Exercises on Antibody Fv Designs Against the Antitoxin VbhA Domain

The target is the antitoxin VbhA domain-containing protein from Actinomycetes; the sequence shown may be one domain of it. The structures below are computed, and so are the binding verdicts, which rest on a model's judgement of each interface and not on any measurement.

Target sequence: MNTEPSYADLFAGLTIAQKWNVHNNIASHVLDGWAPDRDDIADLTALERGDIDGDEYVRRGLARVDARFPDA

The binder is an antibody Fv, a VH paired with a VL. Residues are numbered sequentially along each chain as shown.

Starting design: VH: EVQLVESGGGLVKPGGSLKLSCAASGFSISKYFMSWVRQTPEKRLEWVAMIEPVLGIKYYPDSVKGRFTISRDNAKNTLYLQMSSLRSEDTAMYYCARSKGPDGMEYWGQGTLVTVSS VL: DIQMTQSPASQSASLGESVTITCLASQTISNDLAWYQQKPGKSPQLLIYAANNLLDGVPSRFSGSGSGTKFSFKISSLQAEDFVSYYCQQYYTLPLTFGGGTKLEIK

Predicted structure:
Amino acid sequence: MNTEPSYADLFAGLTIAQKWNVHNNIASHVLDGWAPDRDDIADLTALERGDIDGDEYVRRGLARVDARFPDA
Amino acid sequence: EVQLVESGGGLVKPGGSLKLSCAASGFSISKYFMSWVRQTPEKRLEWVAMIEPVLGIKYYPDSVKGRFTISRDNAKNTLYLQMSSLRSEDTAMYYCARSKGPDGMEYWGQGTLVTVSS
Amino acid sequence: DIQMTQSPASQSASLGESVTITCLASQTISNDLAWYQQKPGKSPQLLIYAANNLLDGVPSRFSGSGSGTKFSFKISSLQAEDFVSYYCQQYYTLPLTFGGGTKLEIK
């Protein structure tokens, strides 16, 4: 049993190519010093799956930033 | 030069446990999908585990889920397969393999033999 | 799970002939299909990925074709070293699955 959170459920239904695309996106953000949480990964997989478009992906990300830094 | 060297195979009784190792060189295992694939005495190939490089997400077919655990030590550049509750149908040559991006498995080790017999 | 049905299970042929091996997927796998060669006592070696892309160093007598559910692997002008086993593998979705293999034997 792993002590770290599992994200496998968020990747459900993705092809290997789609999993690879999400992997590359996450790796790019990690190199910039950003540590994605479960919500970030959920949005990336939703975008890759086609459940949300790029505008909605950005809107969700900005909403999380606004919630953390409401005066910014 | 990319190399993968498996070890840890052997003879084990049903219900037993065994831990396989795969020492990698010439690349960093932290950057690739890594898999374990087995080949039965009937020469059938069966994928049994994969680990995703960035988040370490682990994937298994139903035939081994709950009994096998893939893991890695990035500092030692080594992939592992912990096998438990072994059955006679787990008898196989076990290979570790590195993917070609999202595509097939480009590099394979030479394999380590696991025999499960009473 | 995507079942890969590979045929024939075995094939006899002579030097210089051509052979074709077929894999059928139980549902679409787009072009996410690999072909492997396995020599006796050795691990599989990737020859073709994405249905029709040869790895560097693979002789041009090997080729792959197909998409969706039906895929073919062809060896033209058979050489002695080609009389070994071949496997297809889909990597469209998990679990990754292989065809049952084809053993190519010299007449």
């Amino acid at each position: 049993m792993n002590t770290e959170p599992s994200y496998a459920d968020l990747f459900a239904g993705l092809t290997i190519a789609q999993k690879w695309n999400v992997h590359n996106n996450i790796a790019s953000h990690v190199l910039d010093g950003w540590a994605p949480d479960r919500d970030d990964i959920a949005d990336l997989t939703a975008l890759e799956r086609g459940d949300i478009d790029g505008d909605e992906y950005v809107r969700r990300g900005l909403a999380r930033v606004d919630a953390r830094f409401p005066d910014a | 030069e990319v190399q993968l060297v498996e070890s840890g195979g052997g003879l084990v009784k049903p219900g037993g446990s065994l831990k396989l190792s795969c020492a990698a060189s010439g690349f960093s295992i932290s950057k690739y999908f890594m898999s374990w694939v087995r080949q039965t005495p009937e020469k059938r190939l069966e994928w049994v585990a994969m680990i995703e490089p960035v988040l370490g997400i682990k994937y298994y077919p139903d035939s081994v889920k709950g009994r096998f655990t893939i893991s890695r030590d990035n500092a030692k550049n080594t992939l592992y397969l912990q096998m438990s509750s072994l059955r006679s149908e787990d008898t196989a040559m076990y290979y570790c393999a590195r993917s070609k991006g999202p595509d097939g498995m480009e590099y394979w080790g030479q394999g380590t033999l696991v025999t499960v017999s009473s | 799970d995507i079942q890969m049905t590979q045929s024939p299970a075995s094939q006899s042929a002579s030097l210089g002939e051509s052979v074709t091996i077929t894999c059928l997927a139980s549902q679409t796998i787009s072009n996410d299909l690999a072909w492997y060669q396995q020599k006796p006592g050795k691990s599989p070696q990737l020859l073709i990925y994405a249905a029709n892309n040869l790895l560097d160093g693979v002789p041009s007598r090997f080729s792959g074709s197909g998409s969706g559910t039906k895929f073919s692997f062809k060896i033209s002008s058979l050489q002695a070293e080609d009389f070994v086993s071949y496997y297809c593998q889909q990597y469209y979705t998990l679990p990754l699955t292989f065809g049952g293999g084809t053993k190519l034997e010299i007449k």

In the starting model, the Fv sits on a largely helical, mostly apolar surface. VH Phe33 and Pro102 pack on target Trp20. Along the second VH loop, Glu52 hydrogen-bonds to target His23, Pro53 and Val54 pack on His23, Leu55 reaches target Tyr7 and Ile41, Ile57 covers target Tyr7, Ala8 and Phe11, and Tyr59 lies on target Lys19. The VL contributes Tyr92 on target Thr15, with Leu94 and Leu96 on target Ile16. Each exercise changes the current best design, called the baseline. A substitution is carried forward only when its design becomes the new baseline.

1. Two VH substitutions are made together: leucine 55 to lysine and tyrosine 59 to leucine. In the baseline, Leu55 packs on target Tyr7 and Ile41, and Tyr59 packs on target Lys19. Which direction does the affinity for the target move?
Prediction: downward, by a large margin. The model finds no dependable placement for the altered Fv, so new contacts cannot be read. A likely factor is the charge of Lys55, which is poorly suited to an apolar pocket, but the pair is not separated. The baseline stands.

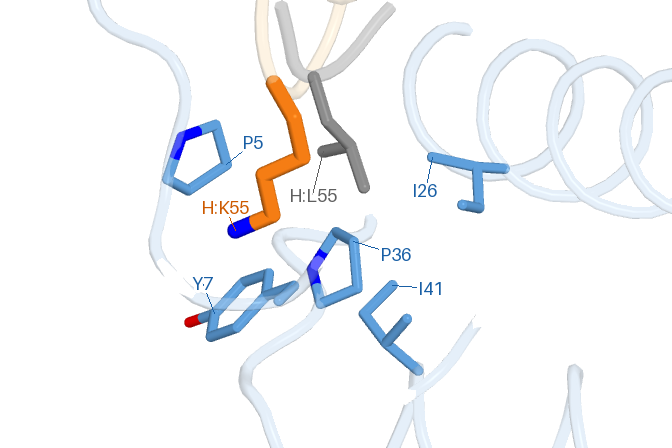
Close-up of VH leucine 55 to lysine, with the old side chain gray, the new one orange and target residues Pro5, Tyr7, Ile26, Pro36 and Ile41 blue. Only one of the repeated predictions is pictured each time, with dashes for its possible hydrogen bonds; the text counts only contacts that most of the models share.

2. VH tyrosine 59 to aspartate is combined with VL threonine 93 to lysine. Tyr59 packs on target Lys19, while Thr93 only grazes target Leu14 and Ile16. True or false: this pair would boost the binder's affinity for the target.
Prediction: false; affinity stays about level. Asp59 keeps just a light touch on target Lys19, and VL Lys93 now packs on target Thr15. Perhaps the attraction between aspartate's negative charge and the lysine's positive one offsets some of the lost ring contact. The baseline is unchanged.

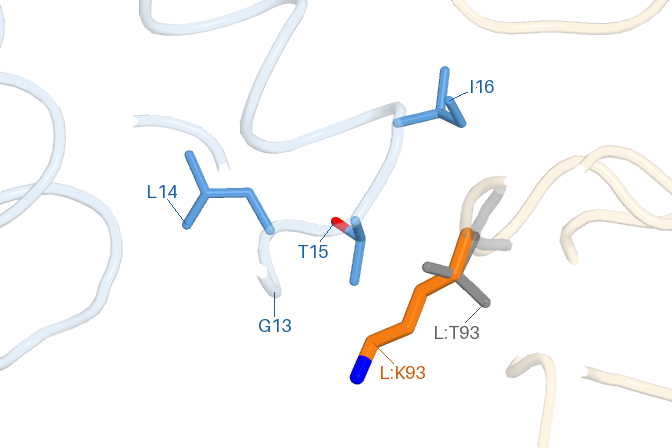
Close-up of VL threonine 93 to lysine, with target residues Gly13, Leu14, Thr15 and Ile16.

3. VL leucine 94 to phenylalanine is tested alone. Leu94 packs on target Ile16. What is the likely effect?
Prediction: likely no real change in binding. Phe94 still packs on target Ile16 and also reaches target Lys19, while VH Pro102 gains contact with target Ala17. The larger ring probably accounts for the longer reach, yet the added contacts bring no predicted benefit. The baseline keeps Leu94.

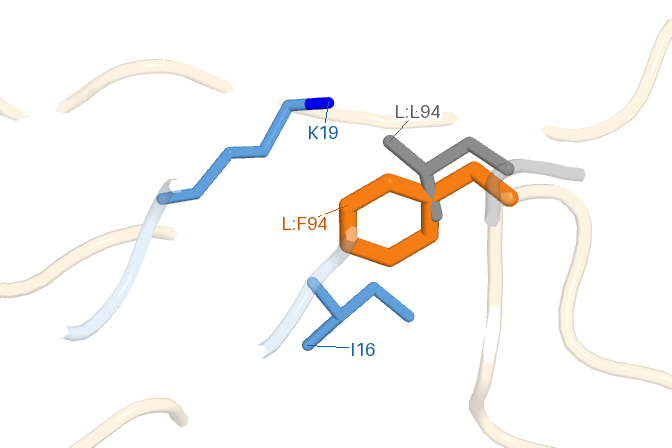
Close-up of VL leucine 94 to phenylalanine, with target residues Ile16 and Lys19.

4. VH proline 102 to leucine is a single substitution in the third VH loop. Pro102 packs on target Trp20. Which way does this move the affinity?
Prediction: downward, and steeply. The modelled complex loses any reliable arrangement, so there are no new contacts to interpret. Leucine is apolar too, so greasiness alone does not seem to be enough here; proline's rigidity may help to hold the loop in shape. The baseline keeps Pro102.

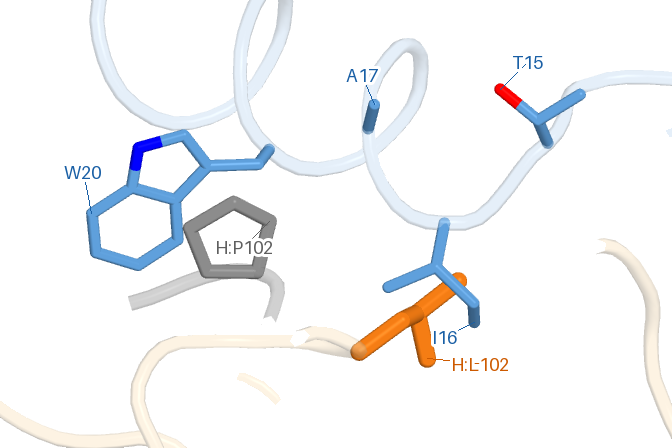
VH proline 102 to leucine, laid onto the earlier design's pose, with target residues Thr15, Ile16, Ala17 and Trp20.

5. The same position is tried with a small polar residue: VH proline 102 to serine. The side chain being replaced is again the one resting on target Trp20. True or false: this substitution would boost affinity for the target.
Prediction: false; affinity goes down, again by a wide margin. As with leucine, the model does not settle on a trustworthy pose. Serine lacks both the rigid ring and the apolar surface of proline, and either loss could plausibly contribute. The baseline stays as it was.

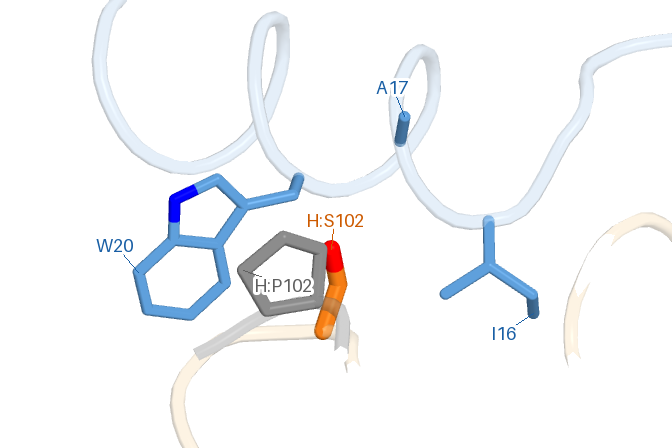
VH proline 102 to serine, laid onto the earlier design's pose, with target residues Ile16, Ala17 and Trp20.

6. Four substitutions come together: VH phenylalanine 33 to methionine, VH glycine 101 to alanine, VL leucine 94 to alanine and VL leucine 96 to tryptophan. Phe33 packs on target Trp20, which Gly101 merely grazes; both VL leucines pack on target Ile16. What is the likely effect?
Prediction: likely a large loss in binding. No reliable pose emerges, so the contacts cannot explain the result in detail. The set removes an aromatic ring at VH 33 and alters size at both VL leucines, which may disturb the fit, but no single change can be blamed. The baseline is retained.

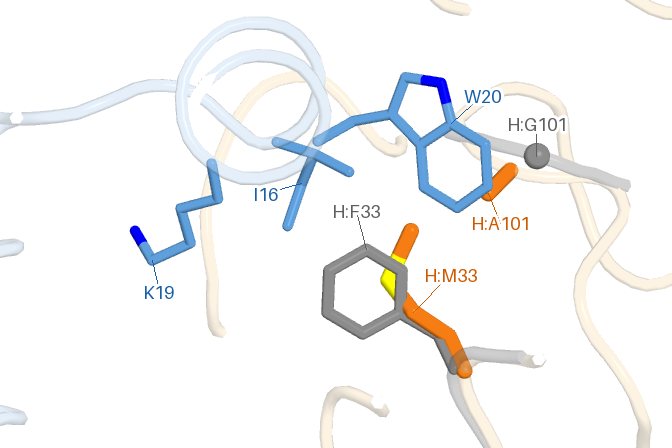
VH phenylalanine 33 to methionine and glycine 101 to alanine, laid onto the earlier design's pose, with target residues Ile16, Lys19 and Trp20.

7. Another set of four combines VH phenylalanine 33 to lysine, VH proline 102 to threonine, VL tyrosine 92 to lysine and VL leucine 96 to isoleucine. Phe33 and Pro102 both pack on target Trp20. Tyr92 packs on target Thr15 and pairs backbone to backbone with target Ile16, on which Leu96 also packs. In which direction does affinity move?
Prediction: strongly downward. Once more the model offers no dependable pose. Two added lysines bring positive charge to a surface that already presents target Lys19, a plausible source of repulsion, though the four effects remain tangled. The baseline does not change.

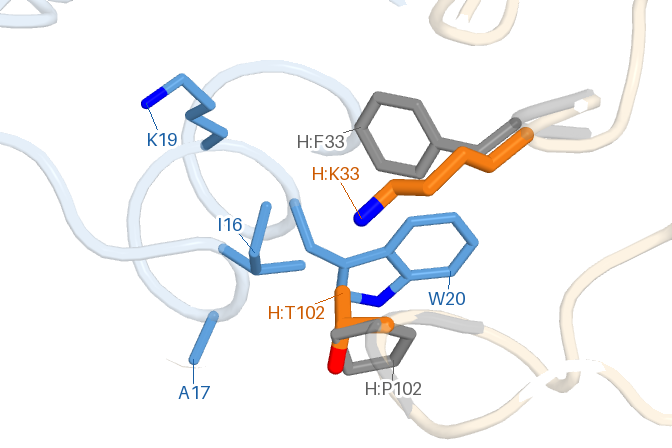
VH proline 102 to threonine and phenylalanine 33 to lysine, laid onto the earlier design's pose, with target residues Ile16, Ala17, Lys19 and Trp20.

8. VH proline 53 to glycine is paired with VL tyrosine 92 to leucine. Pro53 packs on target His23; Tyr92 packs on target Thr15 and shares a backbone hydrogen bond with target Ile16. True or false: the pair would boost affinity.
Prediction: true, affinity goes up. Leu92 preserves both of the tyrosine's interactions, while Gly53 only skims target His23. Elsewhere, the backbone of VH Lys31 now hydrogen-bonds to target His23, and VH Phe33 adds contacts with target Ile16 and Lys19. Glycine's smaller size and greater flexibility may let the VH loops resettle, but the two changes are not tested apart. Both are carried forward into the new baseline.

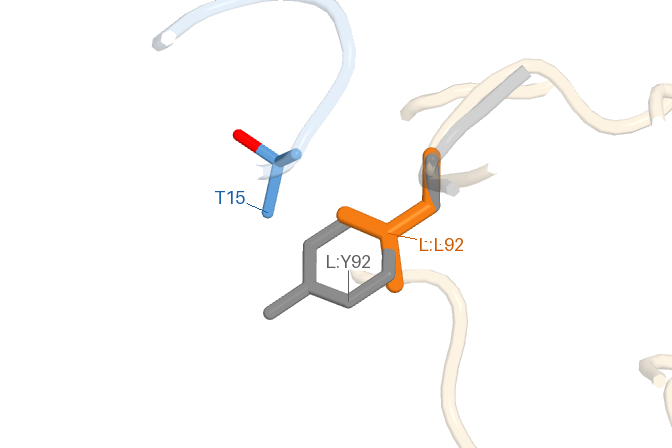
Close-up of VL tyrosine 92 to leucine, with target residue Thr15.

9. VH tyrosine 59 to phenylalanine removes only a hydroxyl group. In the baseline, Tyr59 packs on target Lys19. What is the likely effect?
Prediction: likely a gain in binding. Phe59 stays on target Lys19 and adds target Ala8 and Phe11, while VH Leu55 gains target Pro36. Some contacts disappear: Phe33 leaves target Ile16, Leu55 leaves target Phe11, and the Val54 backbone gives up its hydrogen bond to target His23. The less polar ring probably suits the apolar neighbours better. Phe59 is carried forward.

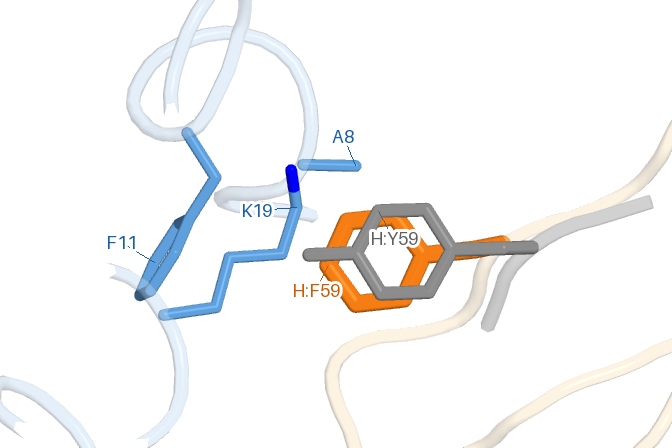
Close-up of VH tyrosine 59 to phenylalanine, with target residues Ala8, Phe11 and Lys19.

10. The set here is VH phenylalanine 33 to glycine, VH lysine 58 to serine, VH phenylalanine 59 to aspartate and VL leucine 92 to isoleucine. Phe33 packs on target Lys19, Trp20 and His23; Phe59 covers target Ala8, Phe11 and Lys19; Lys58 lightly meets target Asn2 and Ala8; Leu92 holds target Thr15 and the backbone pairing with Ile16. Which direction does affinity take?
Prediction: downward. Gly33 has no steady contact with the target, and Asp59 only grazes Ala8 and Lys19. Ile92 retains its predecessor's interactions, and VH Ile57 gains target His23, but the Lys31 backbone bond to that histidine is lost. Losing two aromatic side chains probably matters, though the design does not isolate either. The baseline stays.

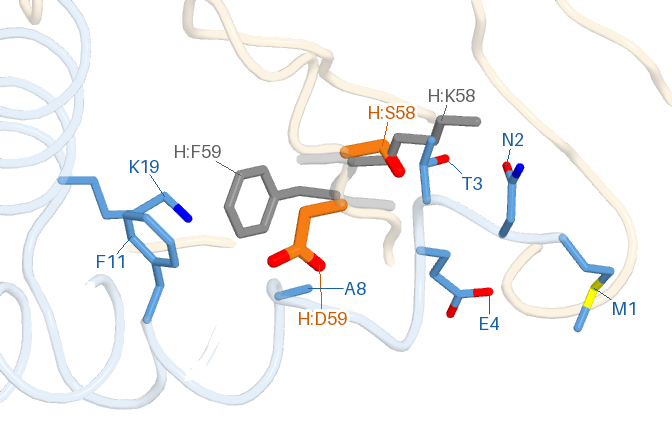
Close-up of VH phenylalanine 59 to aspartate and lysine 58 to serine, with target residues Met1, Asn2, Thr3, Glu4, Ala8, Phe11 and Lys19.

11. Four substitutions are combined: VH tyrosine 32 to leucine, VH glutamate 52 to aspartate, VH glycine 101 to aspartate and VL threonine 93 to leucine. Tyr32 lightly contacts target Trp20 and His23; Glu52 packs on and hydrogen-bonds to His23; Gly101 and Thr93 make slight contact with target Trp20 and Ile16 respectively. True or false: the set would boost affinity.
Prediction: false; affinity goes down. Asp52 keeps the histidine interactions, Leu32 touches as lightly as before, Asp101 packs on target Trp20 and Leu93 on target Thr15. VH Val54 also gains target His23. Against this, VH Leu55 loses target Tyr7 and Pro102 loses target Ile16. Those losses may contribute, but the contacts do not settle the cause. Nothing is carried forward.

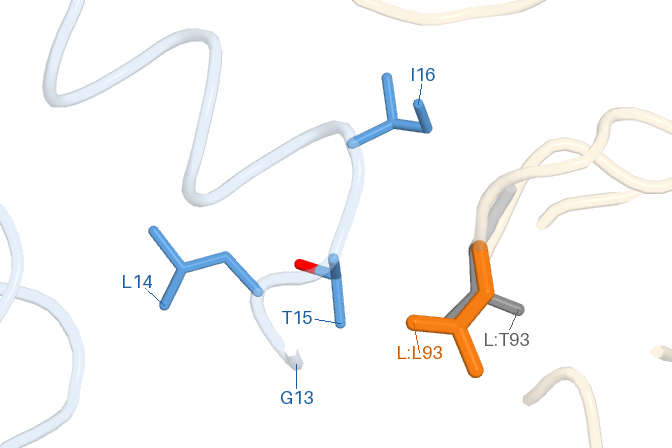
Close-up of VL threonine 93 to leucine, with target residues Gly13, Leu14, Thr15 and Ile16.

12. VH phenylalanine 33 to tryptophan exchanges one aromatic side chain for a bigger one. Phe33 packs on target Lys19, Trp20 and His23. What is the likely effect?
Prediction: likely a large loss in binding. Trp33 reaches the same three residues, and VH Val54 gains target His23. However, the Lys31 backbone bond to His23 vanishes, Leu55 leaves target Pro36 and Pro102 leaves target Ile16. The extra bulk may push neighbouring residues out of place in this baseline, which keeps Phe33.

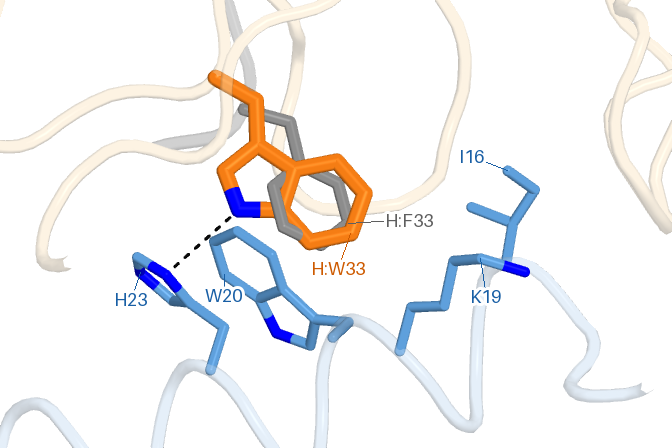
Close-up of VH phenylalanine 33 to tryptophan, with target residues Ile16, Lys19, Trp20 and His23.

13. Four VH substitutions arrive together: serine 28 to threonine, glutamate 52 to threonine, valine 54 to isoleucine and phenylalanine 59 to tyrosine. Ser28 has no steady target contact; Glu52 packs on and hydrogen-bonds to target His23; Val54 packs on target Ala27 and Val30; Phe59 covers target Ala8, Phe11 and Lys19. Which direction does affinity move?
Prediction: upward. Thr52 keeps both interactions with His23, Ile54 adds target Ile26, and Leu55 gains target Phe11 and His23. Tyr59 retains only Lys19, Thr28 remains without steady contact, and both the Lys31 backbone bond and Leu55's contact with target Pro36 are lost. Isoleucine's extra bulk plausibly fills more of the apolar surface, but credit cannot be assigned within the set. All four are carried forward, so position 59 is tyrosine again.

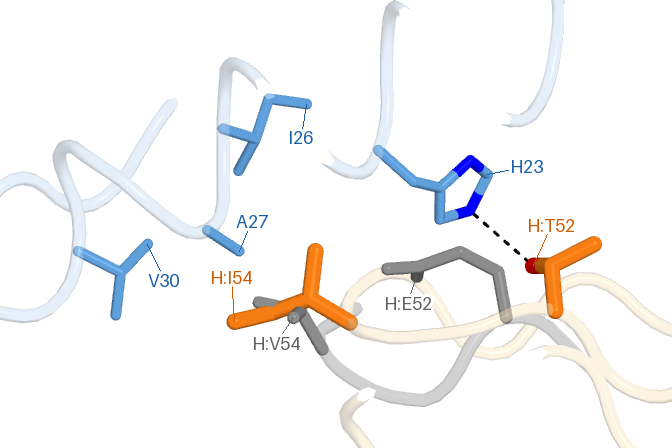
Close-up of VH valine 54 to isoleucine and glutamate 52 to threonine, with target residues His23, Ile26, Ala27 and Val30.

14. VH leucine 55 to serine is joined by VL threonine 93 to proline. Leu55 now packs on target Tyr7, Phe11, His23, Ile26 and Ile41, and Thr93 on target Thr15. True or false: the pair would boost affinity.
Prediction: false; affinity goes down by a large margin. The model reaches no firm pose. Serine is smaller and more polar than leucine, so it probably leaves the apolar pocket poorly filled, although proline 93 may share the blame. The baseline remains.

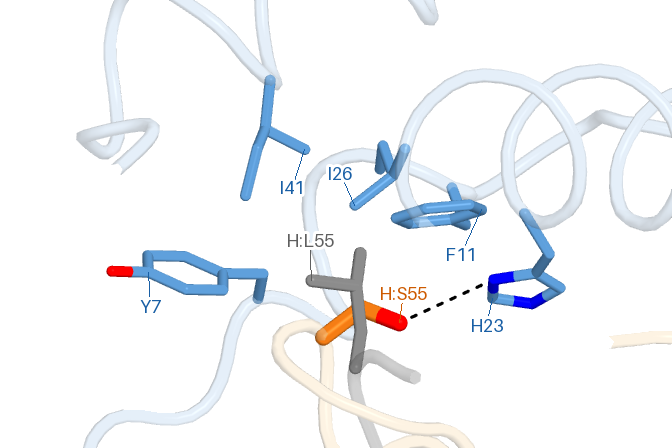
Close-up of VH leucine 55 to serine, with target residues Tyr7, Phe11, His23, Ile26 and Ile41.

15. VH leucine 55 to phenylalanine keeps the position apolar but enlarges it. The leucine's partners are target Tyr7, Phe11, His23, Ile26 and Ile41. What is the likely effect?
Prediction: likely a loss in binding. Phe55 touches all the same residues, yet its neighbour Ile54 loses target Ile26 and Ala27. The bulkier ring may be crowding that isoleucine away. Leu55 stays in the baseline.

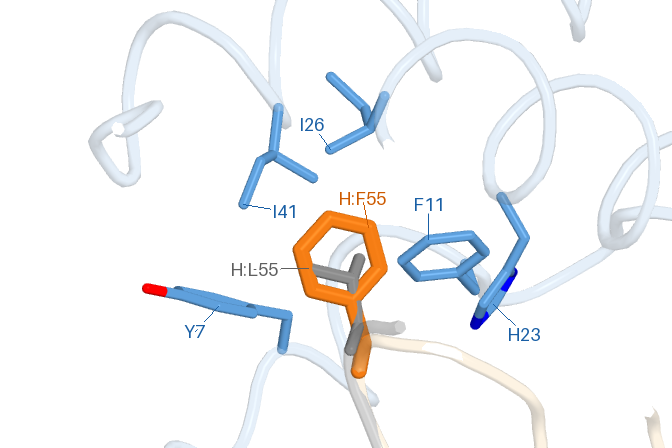
Close-up of VH leucine 55 to phenylalanine, with target residues Tyr7, Phe11, His23, Ile26 and Ile41.

16. VH phenylalanine 33 to tryptophan returns, now beside VH tyrosine 59 to phenylalanine. Phe33 packs on target Ile16, Lys19, Trp20 and His23; Tyr59 packs on Lys19. Which direction does affinity move?
Prediction: nowhere much; it stays about level. Trp33 drops Ile16 but keeps the rest, and Phe59 adds target Ala8 and Phe11. The Leu55 backbone gains a hydrogen bond to target His23 while its packing on Tyr7 is lost; Ile54 trades target Ile26 and Val30 for Leu31. Gains and losses may roughly cancel, and the cost of a larger ring at 33 seems to depend on its surroundings. The baseline is unchanged.

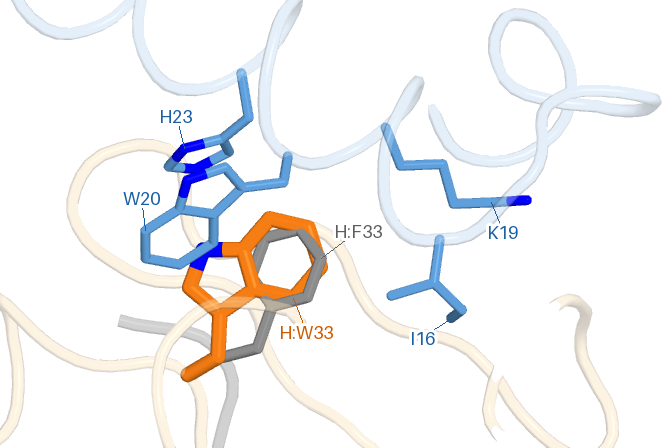
Close-up of VH phenylalanine 33 to tryptophan, with target residues Ile16, Lys19, Trp20 and His23.

17. VH isoleucine 54 to valine is paired with VH tyrosine 59 to phenylalanine. Ile54 packs on target Ile26, Ala27 and Val30, and Tyr59 on target Lys19. True or false: the pair would boost affinity.
Prediction: false; affinity stays about level. The shorter Val54 loses Ile26 but touches target Leu31, as does VH Lys31. Phe59 again adds target Ala8 and Phe11, but Leu55 gives up Tyr7 and Phe11. The exchange of apolar contacts probably comes out nearly even. The baseline stands.

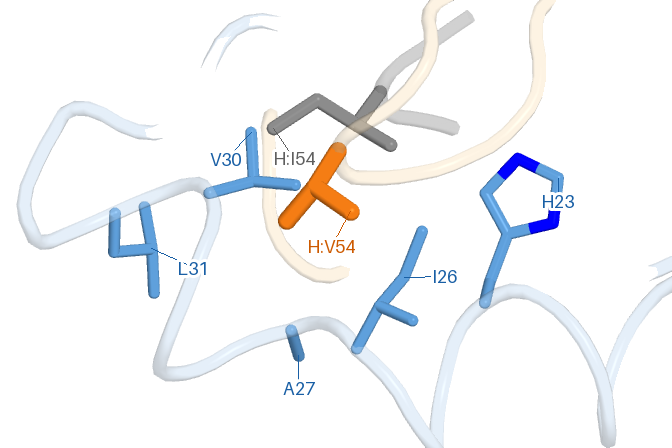
Close-up of VH isoleucine 54 to valine, with target residues His23, Ile26, Ala27, Val30 and Leu31.

The best design overall is therefore the one reached in exercise 13. Relative to the start, it carries Thr28, Thr52, Gly53 and Ile54 in the VH and Leu92 in the VL. Its predicted binding is far better than the starting design's, though the modelled interface earns only moderate confidence.

Best design: VH: EVQLVESGGGLVKPGGSLKLSCAASGFTISKYFMSWVRQTPEKRLEWVAMITGILGIKYYPDSVKGRFTISRDNAKNTLYLQMSSLRSEDTAMYYCARSKGPDGMEYWGQGTLVTVSS VL: DIQMTQSPASQSASLGESVTITCLASQTISNDLAWYQQKPGKSPQLLIYAANNLLDGVPSRFSGSGSGTKFSFKISSLQAEDFVSYYCQQYLTLPLTFGGGTKLEIK

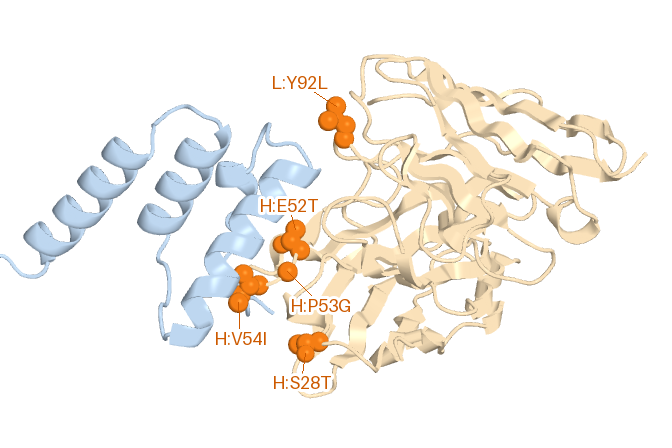
The whole final complex, with the target pale blue, the binder pale orange and the side chains that differ from the start shown as orange spheres.

What does this target want from a binder? The predictions favor a closely fitted apolar surface with a few polar contacts around target His23. VH 55 should be leucine: phenylalanine alone costs affinity, and lysine and serine each appear in designs that fail badly, though with partners. VH 102 should be proline, since leucine and serine each bring a large predicted loss on their own. VH 33 favors phenylalanine against target Lys19, Trp20 and His23; tryptophan is costly in one baseline and tolerated in another alongside Phe59.

VH 54 suits a branched apolar side chain, with isoleucine or valine both workable. At VH 52, threonine keeps the interaction with His23 and belongs to a gaining set. VH 59 accepts tyrosine or phenylalanine, and which is better depends on the surrounding design; aspartate gives mixed results in combinations. On the VL, leucine at 92 keeps the contacts with target Thr15 and Ile16, and position 94 accepts leucine or phenylalanine. Leucine at 96 is best left alone, although its replacements were only tried in larger sets. Above all, the predictions advise against placing charge or small polar groups in the apolar pocket, and against assuming that a larger side chain, or a longer list of contacts, means stronger binding.